Interviewer: A helical histidine, touched by both antibody chains, marks this site on an HD domain-containing protein from Alphaproteobacteria.

The target sequence is: MADRQDHSGMAALSICEALLLAIKDRELLPEHEIVGVLHDAAAVHETAVGNNDEKDMHQAAAVLINKIIASGYRVRQ

The starting antibody Fv is: VH: QVQLVQSGAEVKKPGASVKVSCKAFGYTFDVRLMHWVRQAPGQGLEWVGWIHPRLNLTRYAQKFQGRVTMTRDTSISTAYMELSRLRSDDTAVYYCARLEYTPEGIYLSWGQGTMVTVSS VL: DIQMTQSPSSVSASVGDRVTIACQASQYISDFLNWYQQRPGKAPQLLIYKASTLESGVPSRFSGSGSGTDFTLTINSLQPEDFATYYCQQSLMTRLTFGGGTKLEIK

Here is the predicted structure of the unmutated complex.
């Protein structure tokens, strides 16, 4: 279970979401390629090796990435 | 726009292995996930696994863990699926399918299928 | 993993009928839902992507609707060539999951 006091992870996530929106809004990558980038990141987590705790953390990260895709990288929308 | 052409039908005995190939005609082979999906006669679609050719990552359905190996040769834009210790219930059409990332959407482009028959 | 529940598993219908096929995802998938048509002996063919957008060349009698977890495929005024099996598929995750299929048979 993620520690709700993980300030580094919270900041990193917020920065990445802002960057994804900026990339989309500035048309630096088309939206389907942004989804492809996010699918690649999820794939790394979905194939990660380790003990059961490490695998659970990786699966949780993949779930979070899927939620970002489903939300259109706009957490507030 | 990209076509997937699979190797021809195979007839195998129980206990043997089969290796099916899938050639992609396109310049972006290695950046697309390649999936393998099978369909036993009269049955639905069953996911076998995927390979990410550039990242060289594979993920297999639990049912096939230990019996399936997915590989690729990026120099000829070809993905492979090898299934070992074949049983009669492995008789199916095996499809390669590429997840396409297009401005319109994200969906599968399918190969023509390779019939694998496992019989005595 | 996201489970896709498709109903009904089969439908008997006549040419000219209206048919509706349902697909439910076990969790929110936005509009990352595709529909495929499979004729006997053929590979599946893309019919609808992004829940509601028809692939090029697909007749307007086909329509898709839904978002989130509940999706439908509707075929108005069935034609003889529409008797096939239909599958939904989610594209949110890299692992593919398909509905169990709906076989549309002539009555």
């Amino acid at each position: 279970m993620a520690d709700r006091q993980d300030h580094s992870g919270m900041a990193a996530l917020s920065i990445c979401e802002a960057l994804l929106l900026a990339i989309k809004d500035r048309e630096l990558l088309p939206e389907h390629e942004i989804v492809g980038v996010l699918h690649d990141a999820a794939a790394v987590h979905e194939t990660a090796v380790g003990n059961n705790d490490e695998k659970d953390m990786h699966q949780a990260a993949a779930v979070l990435i899927n939620k970002i895709i489903a939300s259109g990288y706009r957490v507030r929308q | 726009q990209v076509q997937l052409v699979q190797s021809g039908a195979e007839v195998k005995k129980p206990g043997a292995s089969v290796k099916v190939s899938c050639k992609a005609f396109g310049y972006t082979f290695d950046v697309r996930l390649m999936h393998w999906v099978r369909q036993a006669p009269g049955q639905g679609l069953e996911w076998v696994g995927w390979i990410h050719p550039r990242l060289n990552l594979t993920r297999y359905a639990q049912k096939f863990q230990g019996r399936v190996t997915m590989t690729r040769d990026t120099s000829i834009s070809t993905a492979y699926m090898e299934l070992s210790r074949l049983r009669s219930d492995d008789t199916a059409v095996y499809y390669c399918a590429r997840l396409e990332y297009t401005p319109e959407g994200i969906y599968l482009s399918w190969g023509q299928g390779t019939m694998v028959t496992v019989s005595s | 993993d996201i489970q896709m529940t498709q109903s009904p598993s089969s439908v008997s219908a006549s040419v000219g009928d209206r048919v509706t096929i349902a697909c439910q995802a076990s969790q929110y998938i936005s509009d990352f839902l595709n529909w495929y048509q499979q004729r006997p002996g053929k590979a599946p063919q893309l019919l609808i992507y992004k829940a509601s957008t028809l692939e090029s060349g697909v007749p307007s009698r086909f329509s898709g609707s839904g978002s989130g977890t509940d999706f439908t495929l509707t075929i108005n005024s069935l034609q003889p060539e529409d008797f096939a099996t239909y599958y939904c598929q989610q594209s949110l995750m890299t692992r593919l999951t398909f509905g169990g299929g709906t076989k549309l048979e002539i009555k």

How should I read the comparisons?

Designer: Structures and outcomes alike are computed, not measured, and real binding may differ. That histidine is H39. Target residues have no prefix, while H: and L: mark the binder's heavy and light chains, each numbered sequentially. The baseline is the best design so far.

Interviewer: L:S30, in CDR-L1, rests against A70. Does L:S30L undermine what the baseline does well?

Designer: Yes, predicted binding is weaker. No reliable pose emerges, so it is only an inference that leucine is too bulky here.

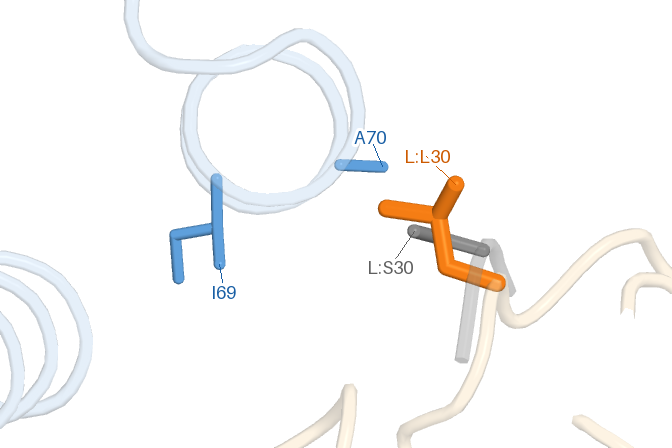
L:S30L beside I69 and A70, with the old side chain gray, the new one orange and target residues blue. Dashes in these pictures mark polar contacts in a single prediction; the text counts only contacts that most of the models share.

Interviewer: H:R59, in CDR-H2, lies against E46 and forms a salt bridge with it. Summarise the consequence of H:R59G.

Designer: Predicted binding is essentially unaltered, so the baseline stays. Glycine grazes T47, while H:L57 loses its packing and L:T94 its hydrogen bond to E46. New contacts, including a salt bridge from H:R32 to D40, may compensate.

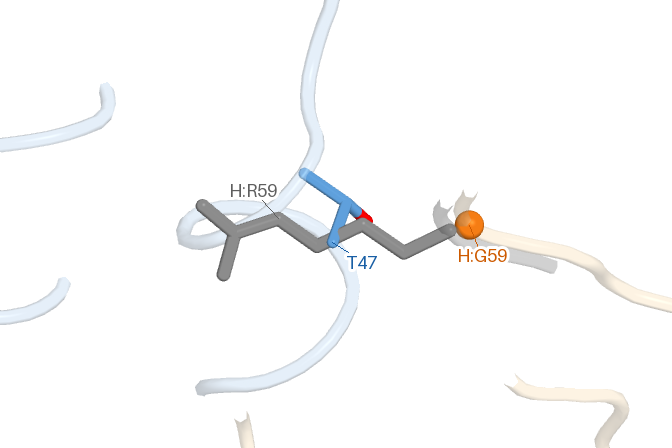
H:R59G near T47, with the old binder laid onto the new pose.

Interviewer: H:L99, in CDR-H3, only brushes H39. How does H:L99R fare?

Designer: Far better in the prediction, and it becomes the baseline. The arginine also just brushes H39, but H:R32 gains a salt bridge to E33, settles against G36 and hydrogen-bonds to its backbone. The benefit seems indirect, perhaps through positioning CDR-H1.

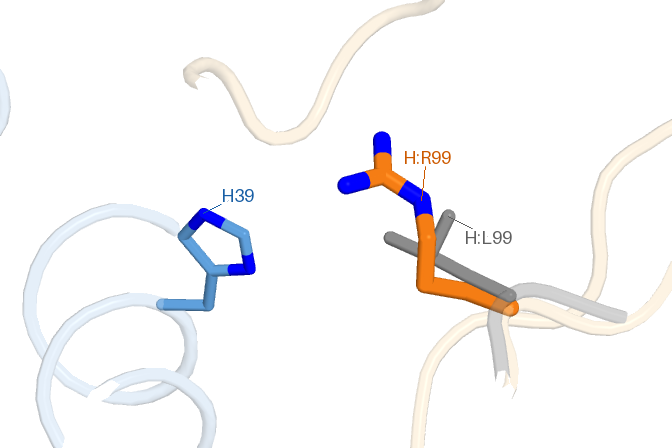
H:L99R beside the target's H39.

Interviewer: L:Y28, in CDR-L1, leans on A70. Does L:Y28L undermine the baseline?

Designer: Yes, severely, according to the model. Leucine finds no lasting contact, and H:R32 loses its hold on G36 and D40. The tyrosine's longer reach may help steady the whole binder.

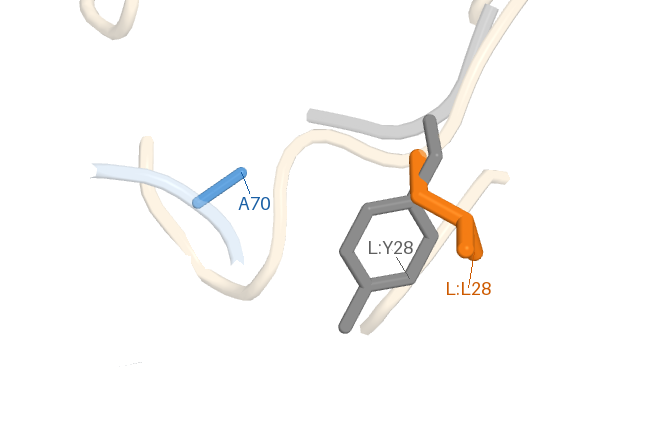
L:Y28L beside the target's A70.

Interviewer: L:M93, in CDR-L3, lightly touches H39 and N66. Sum up L:M93Y.

Designer: Greatly reduced predicted binding. Tyrosine presses against N66, but the pose shifts. Despite some new contacts, H:W50 leaves T47 and H:H52 loses its hydrogen bond to D40. Accommodating the ring may displace the heavy chain.

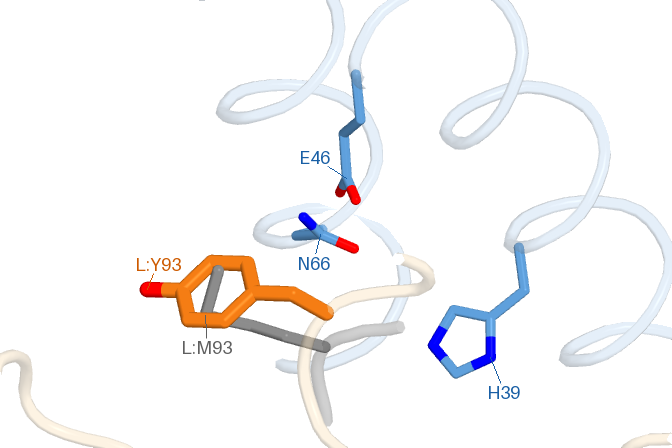
L:M93Y with H39, E46 and N66.

Interviewer: How does L:M93K, replacing the same lightly engaged methionine, compare with the baseline?

Designer: It is predicted to fare worse. Lysine holds no steady contact, the pose shifts, and the bond from H:H52 to D40 again disappears. Both trials suggest that methionine supports the binder's orientation in a way neither a ring nor a charge reproduces.

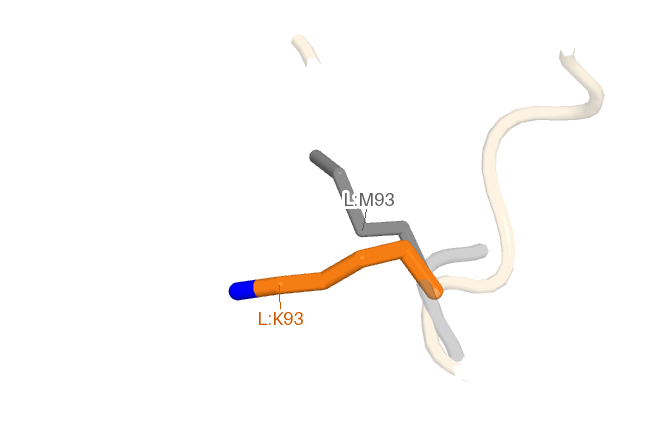
L:M93K, with the old binder laid onto the new pose.

Interviewer: L:F32, in CDR-L1, sits against V35 and I69. Does L:F32V compromise the baseline?

Designer: Yes, predicted binding falls sharply, with no dependable pose. Valine is probably too short to span those hydrophobic side chains.

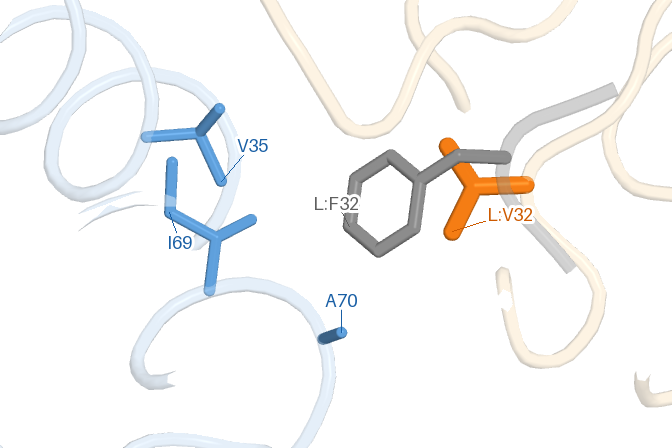
L:F32V near V35, I69 and A70, with the variant laid onto the earlier pose.

Interviewer: H:R32, in CDR-H1, forms salt bridges with E33 and D40 and contacts G36. What is the consequence of H:R32D?

Designer: Much weaker expected binding, and the model cannot place the binder confidently. Aspartate brings negative charge toward acidic residues, which plausibly repel it.

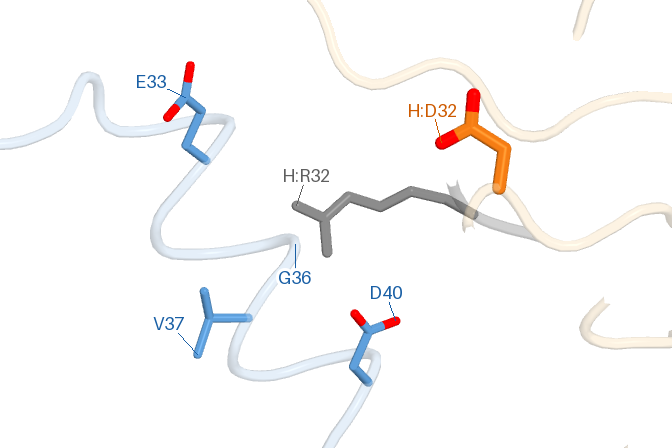
H:R32D with E33, G36, V37 and D40.

Interviewer: And how does H:R32N fare, replacing that salt-bridging arginine with a neutral residue?

Designer: Far worse than the baseline in the prediction, again without a trustworthy pose. Repulsion alone cannot explain both trials, so the position likely needs arginine's positive charge, its reach, or both.

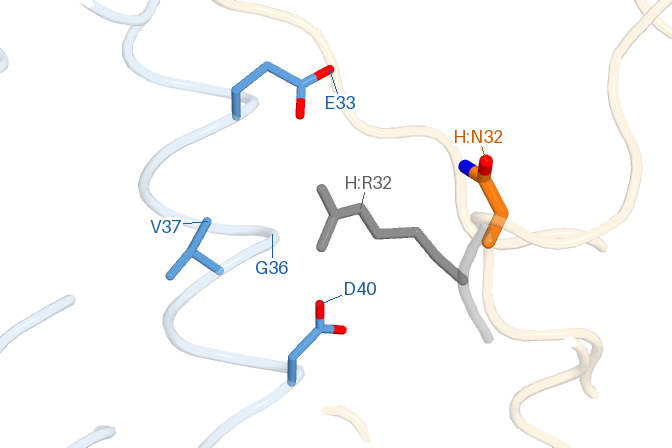
H:R32N near E33, G36, V37 and D40, with the variant laid onto the earlier pose.

Interviewer: H:L33, also in CDR-H1, has no stable target contact. Does H:L33F undermine the baseline?

Designer: No, it builds on it, improving predicted binding, and the mutation is carried forward. Phenylalanine reaches H39 and A43, apparently filling space that leucine leaves open.

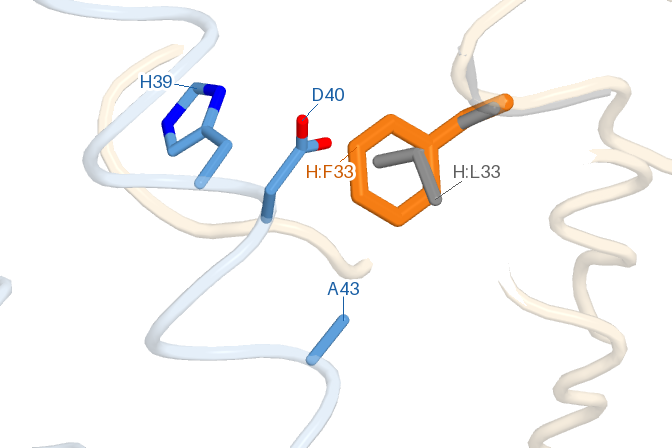
H:L33F with H39, D40 and A43.

Interviewer: L:T53, in CDR-L2, makes no regular contact with the target. Summarise L:T53S.

Designer: Predicted binding is about the same, so threonine stays. Serine makes no steady contact either, suggesting that the methyl group matters little.

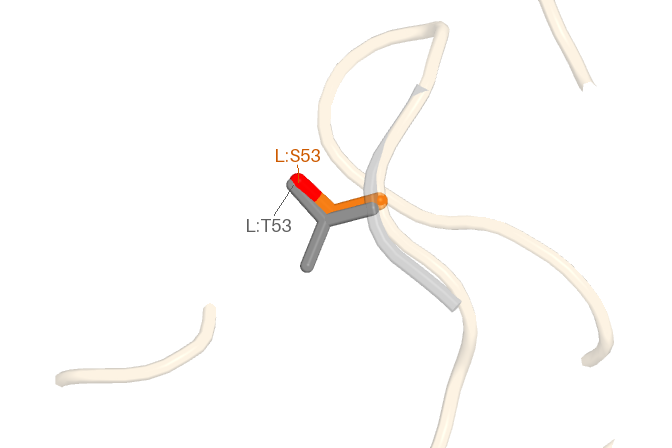
L:T53S in close-up.

Interviewer: H:P53, in CDR-H2, also lacks a steady target contact. How does H:P53V fare?

Designer: Better, by prediction, and it joins the baseline. Valine does not engage the target either, but H:R32 now nestles against D40 as H:L55 withdraws from it. Removing proline may let the loop adjust, though the contacts do not establish that.

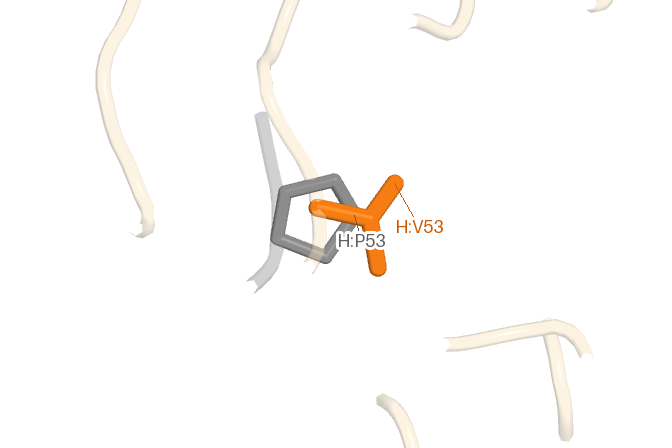
H:P53V in close-up.

Interviewer: L:S91, in CDR-L3, skims H39. Does L:S91N set the baseline back?

Designer: No, it keeps pace in the model, though it is not adopted. Asparagine likewise only skims H39.

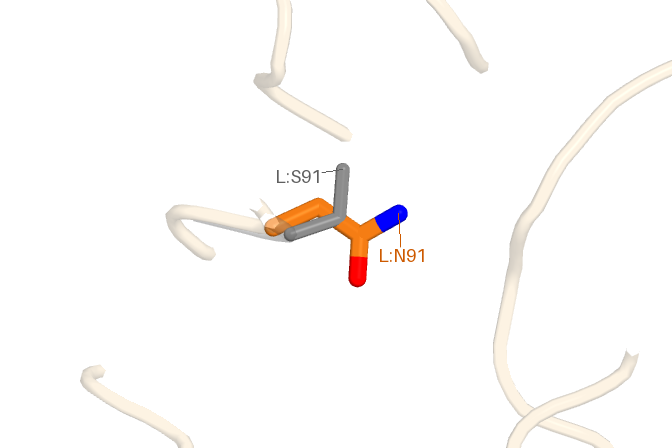
L:S91N in close-up.

Interviewer: Sum up L:S91G, which removes that serine's side chain near H39.

Designer: Expected binding is roughly unchanged, and serine stays. Glycine retains the faint contact, so the side chain seems to contribute little.

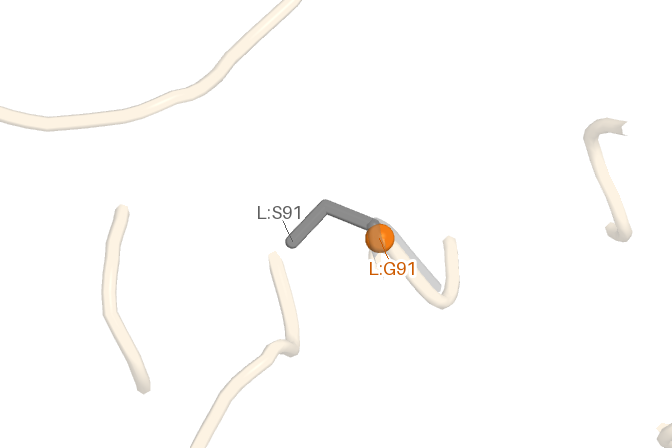
L:S91G in close-up.

Interviewer: L:L92, in CDR-L3, lies against I69 and A70, and its backbone hydrogen-bonds to H39. How does L:L92H fare?

Designer: Worse, the model predicts. Histidine keeps those contacts, touches N66 and hydrogen-bonds to its backbone, so the contacts do not explain the decline. Perhaps this nonpolar patch suits leucine better than a polar ring.

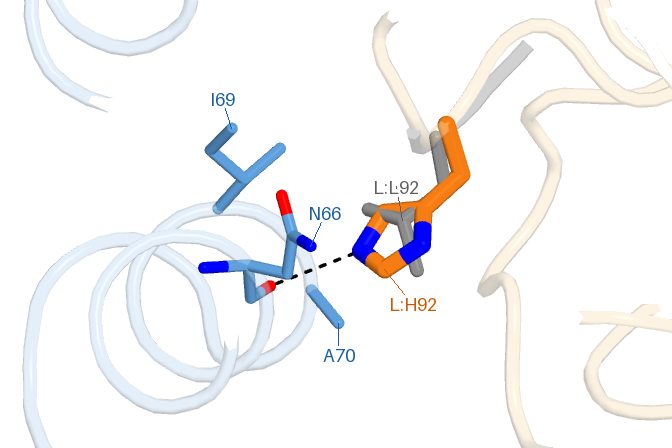
L:L92H with N66, I69 and A70.

Interviewer: L:T94, in the same loop, touches H39 and E46 and hydrogen-bonds to the latter. Does L:T94H undermine the baseline?

Designer: Yes, predicted binding drops. Histidine keeps the E46 bond and meets H39, A42 and A43, while L:R95 gains a salt bridge to E46. However, H:Y101 loses contact with V35, so the larger ring may disturb the fit elsewhere.

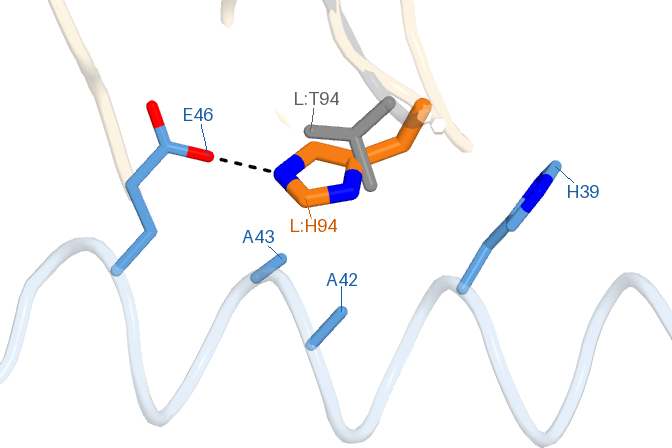
L:T94H with H39, A42, A43 and E46.

Interviewer: Which design ranks highest overall?

Designer: H:L33F+H:P53V+H:L99R, which has a confidently modelled interface and is predicted to bind far better than the start.

Its sequence is: VH: QVQLVQSGAEVKKPGASVKVSCKAFGYTFDVRFMHWVRQAPGQGLEWVGWIHVRLNLTRYAQKFQGRVTMTRDTSISTAYMELSRLRSDDTAVYYCARREYTPEGIYLSWGQGTMVTVSS VL: DIQMTQSPSSVSASVGDRVTIACQASQYISDFLNWYQQRPGKAPQLLIYKASTLESGVPSRFSGSGSGTDFTLTINSLQPEDFATYYCQQSLMTRLTFGGGTKLEIK

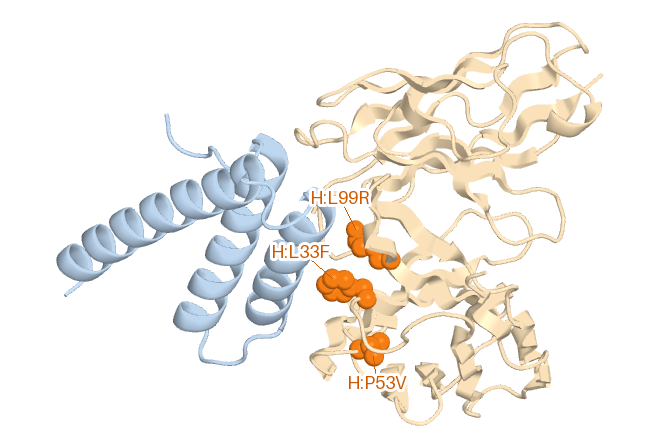
The whole final complex, with the target pale blue, the binder pale orange and side chains that differ from the start as orange spheres.

Interviewer: What does this target want from a binder?

Designer: The predictions favor a long, positive side chain at H:32 for E33 and D40, and an aromatic ring at H:33 against H39 and A43. Arginine at H:99 and valine at H:53 appear to help indirectly. For the nonpolar patch of V35, I69 and A70, they favor aromatics at L:28 and L:32, leucine at L:92 and a small residue at L:30. Methionine suits L:93, and threonine suits L:94 beside E46.

H:Y101 over H32 and H39, H:W50 against A43 and T47, and H:H52 at D40 also carry the modelled interface, though no trial varies them. H:59, L:53 and L:91 tolerate the mutations tried.

The predictions argue against removing the charge at H:32, shrinking those light-chain aromatics, or putting bulkier or more polar residues at L:92 through L:94, even when doing so adds contacts.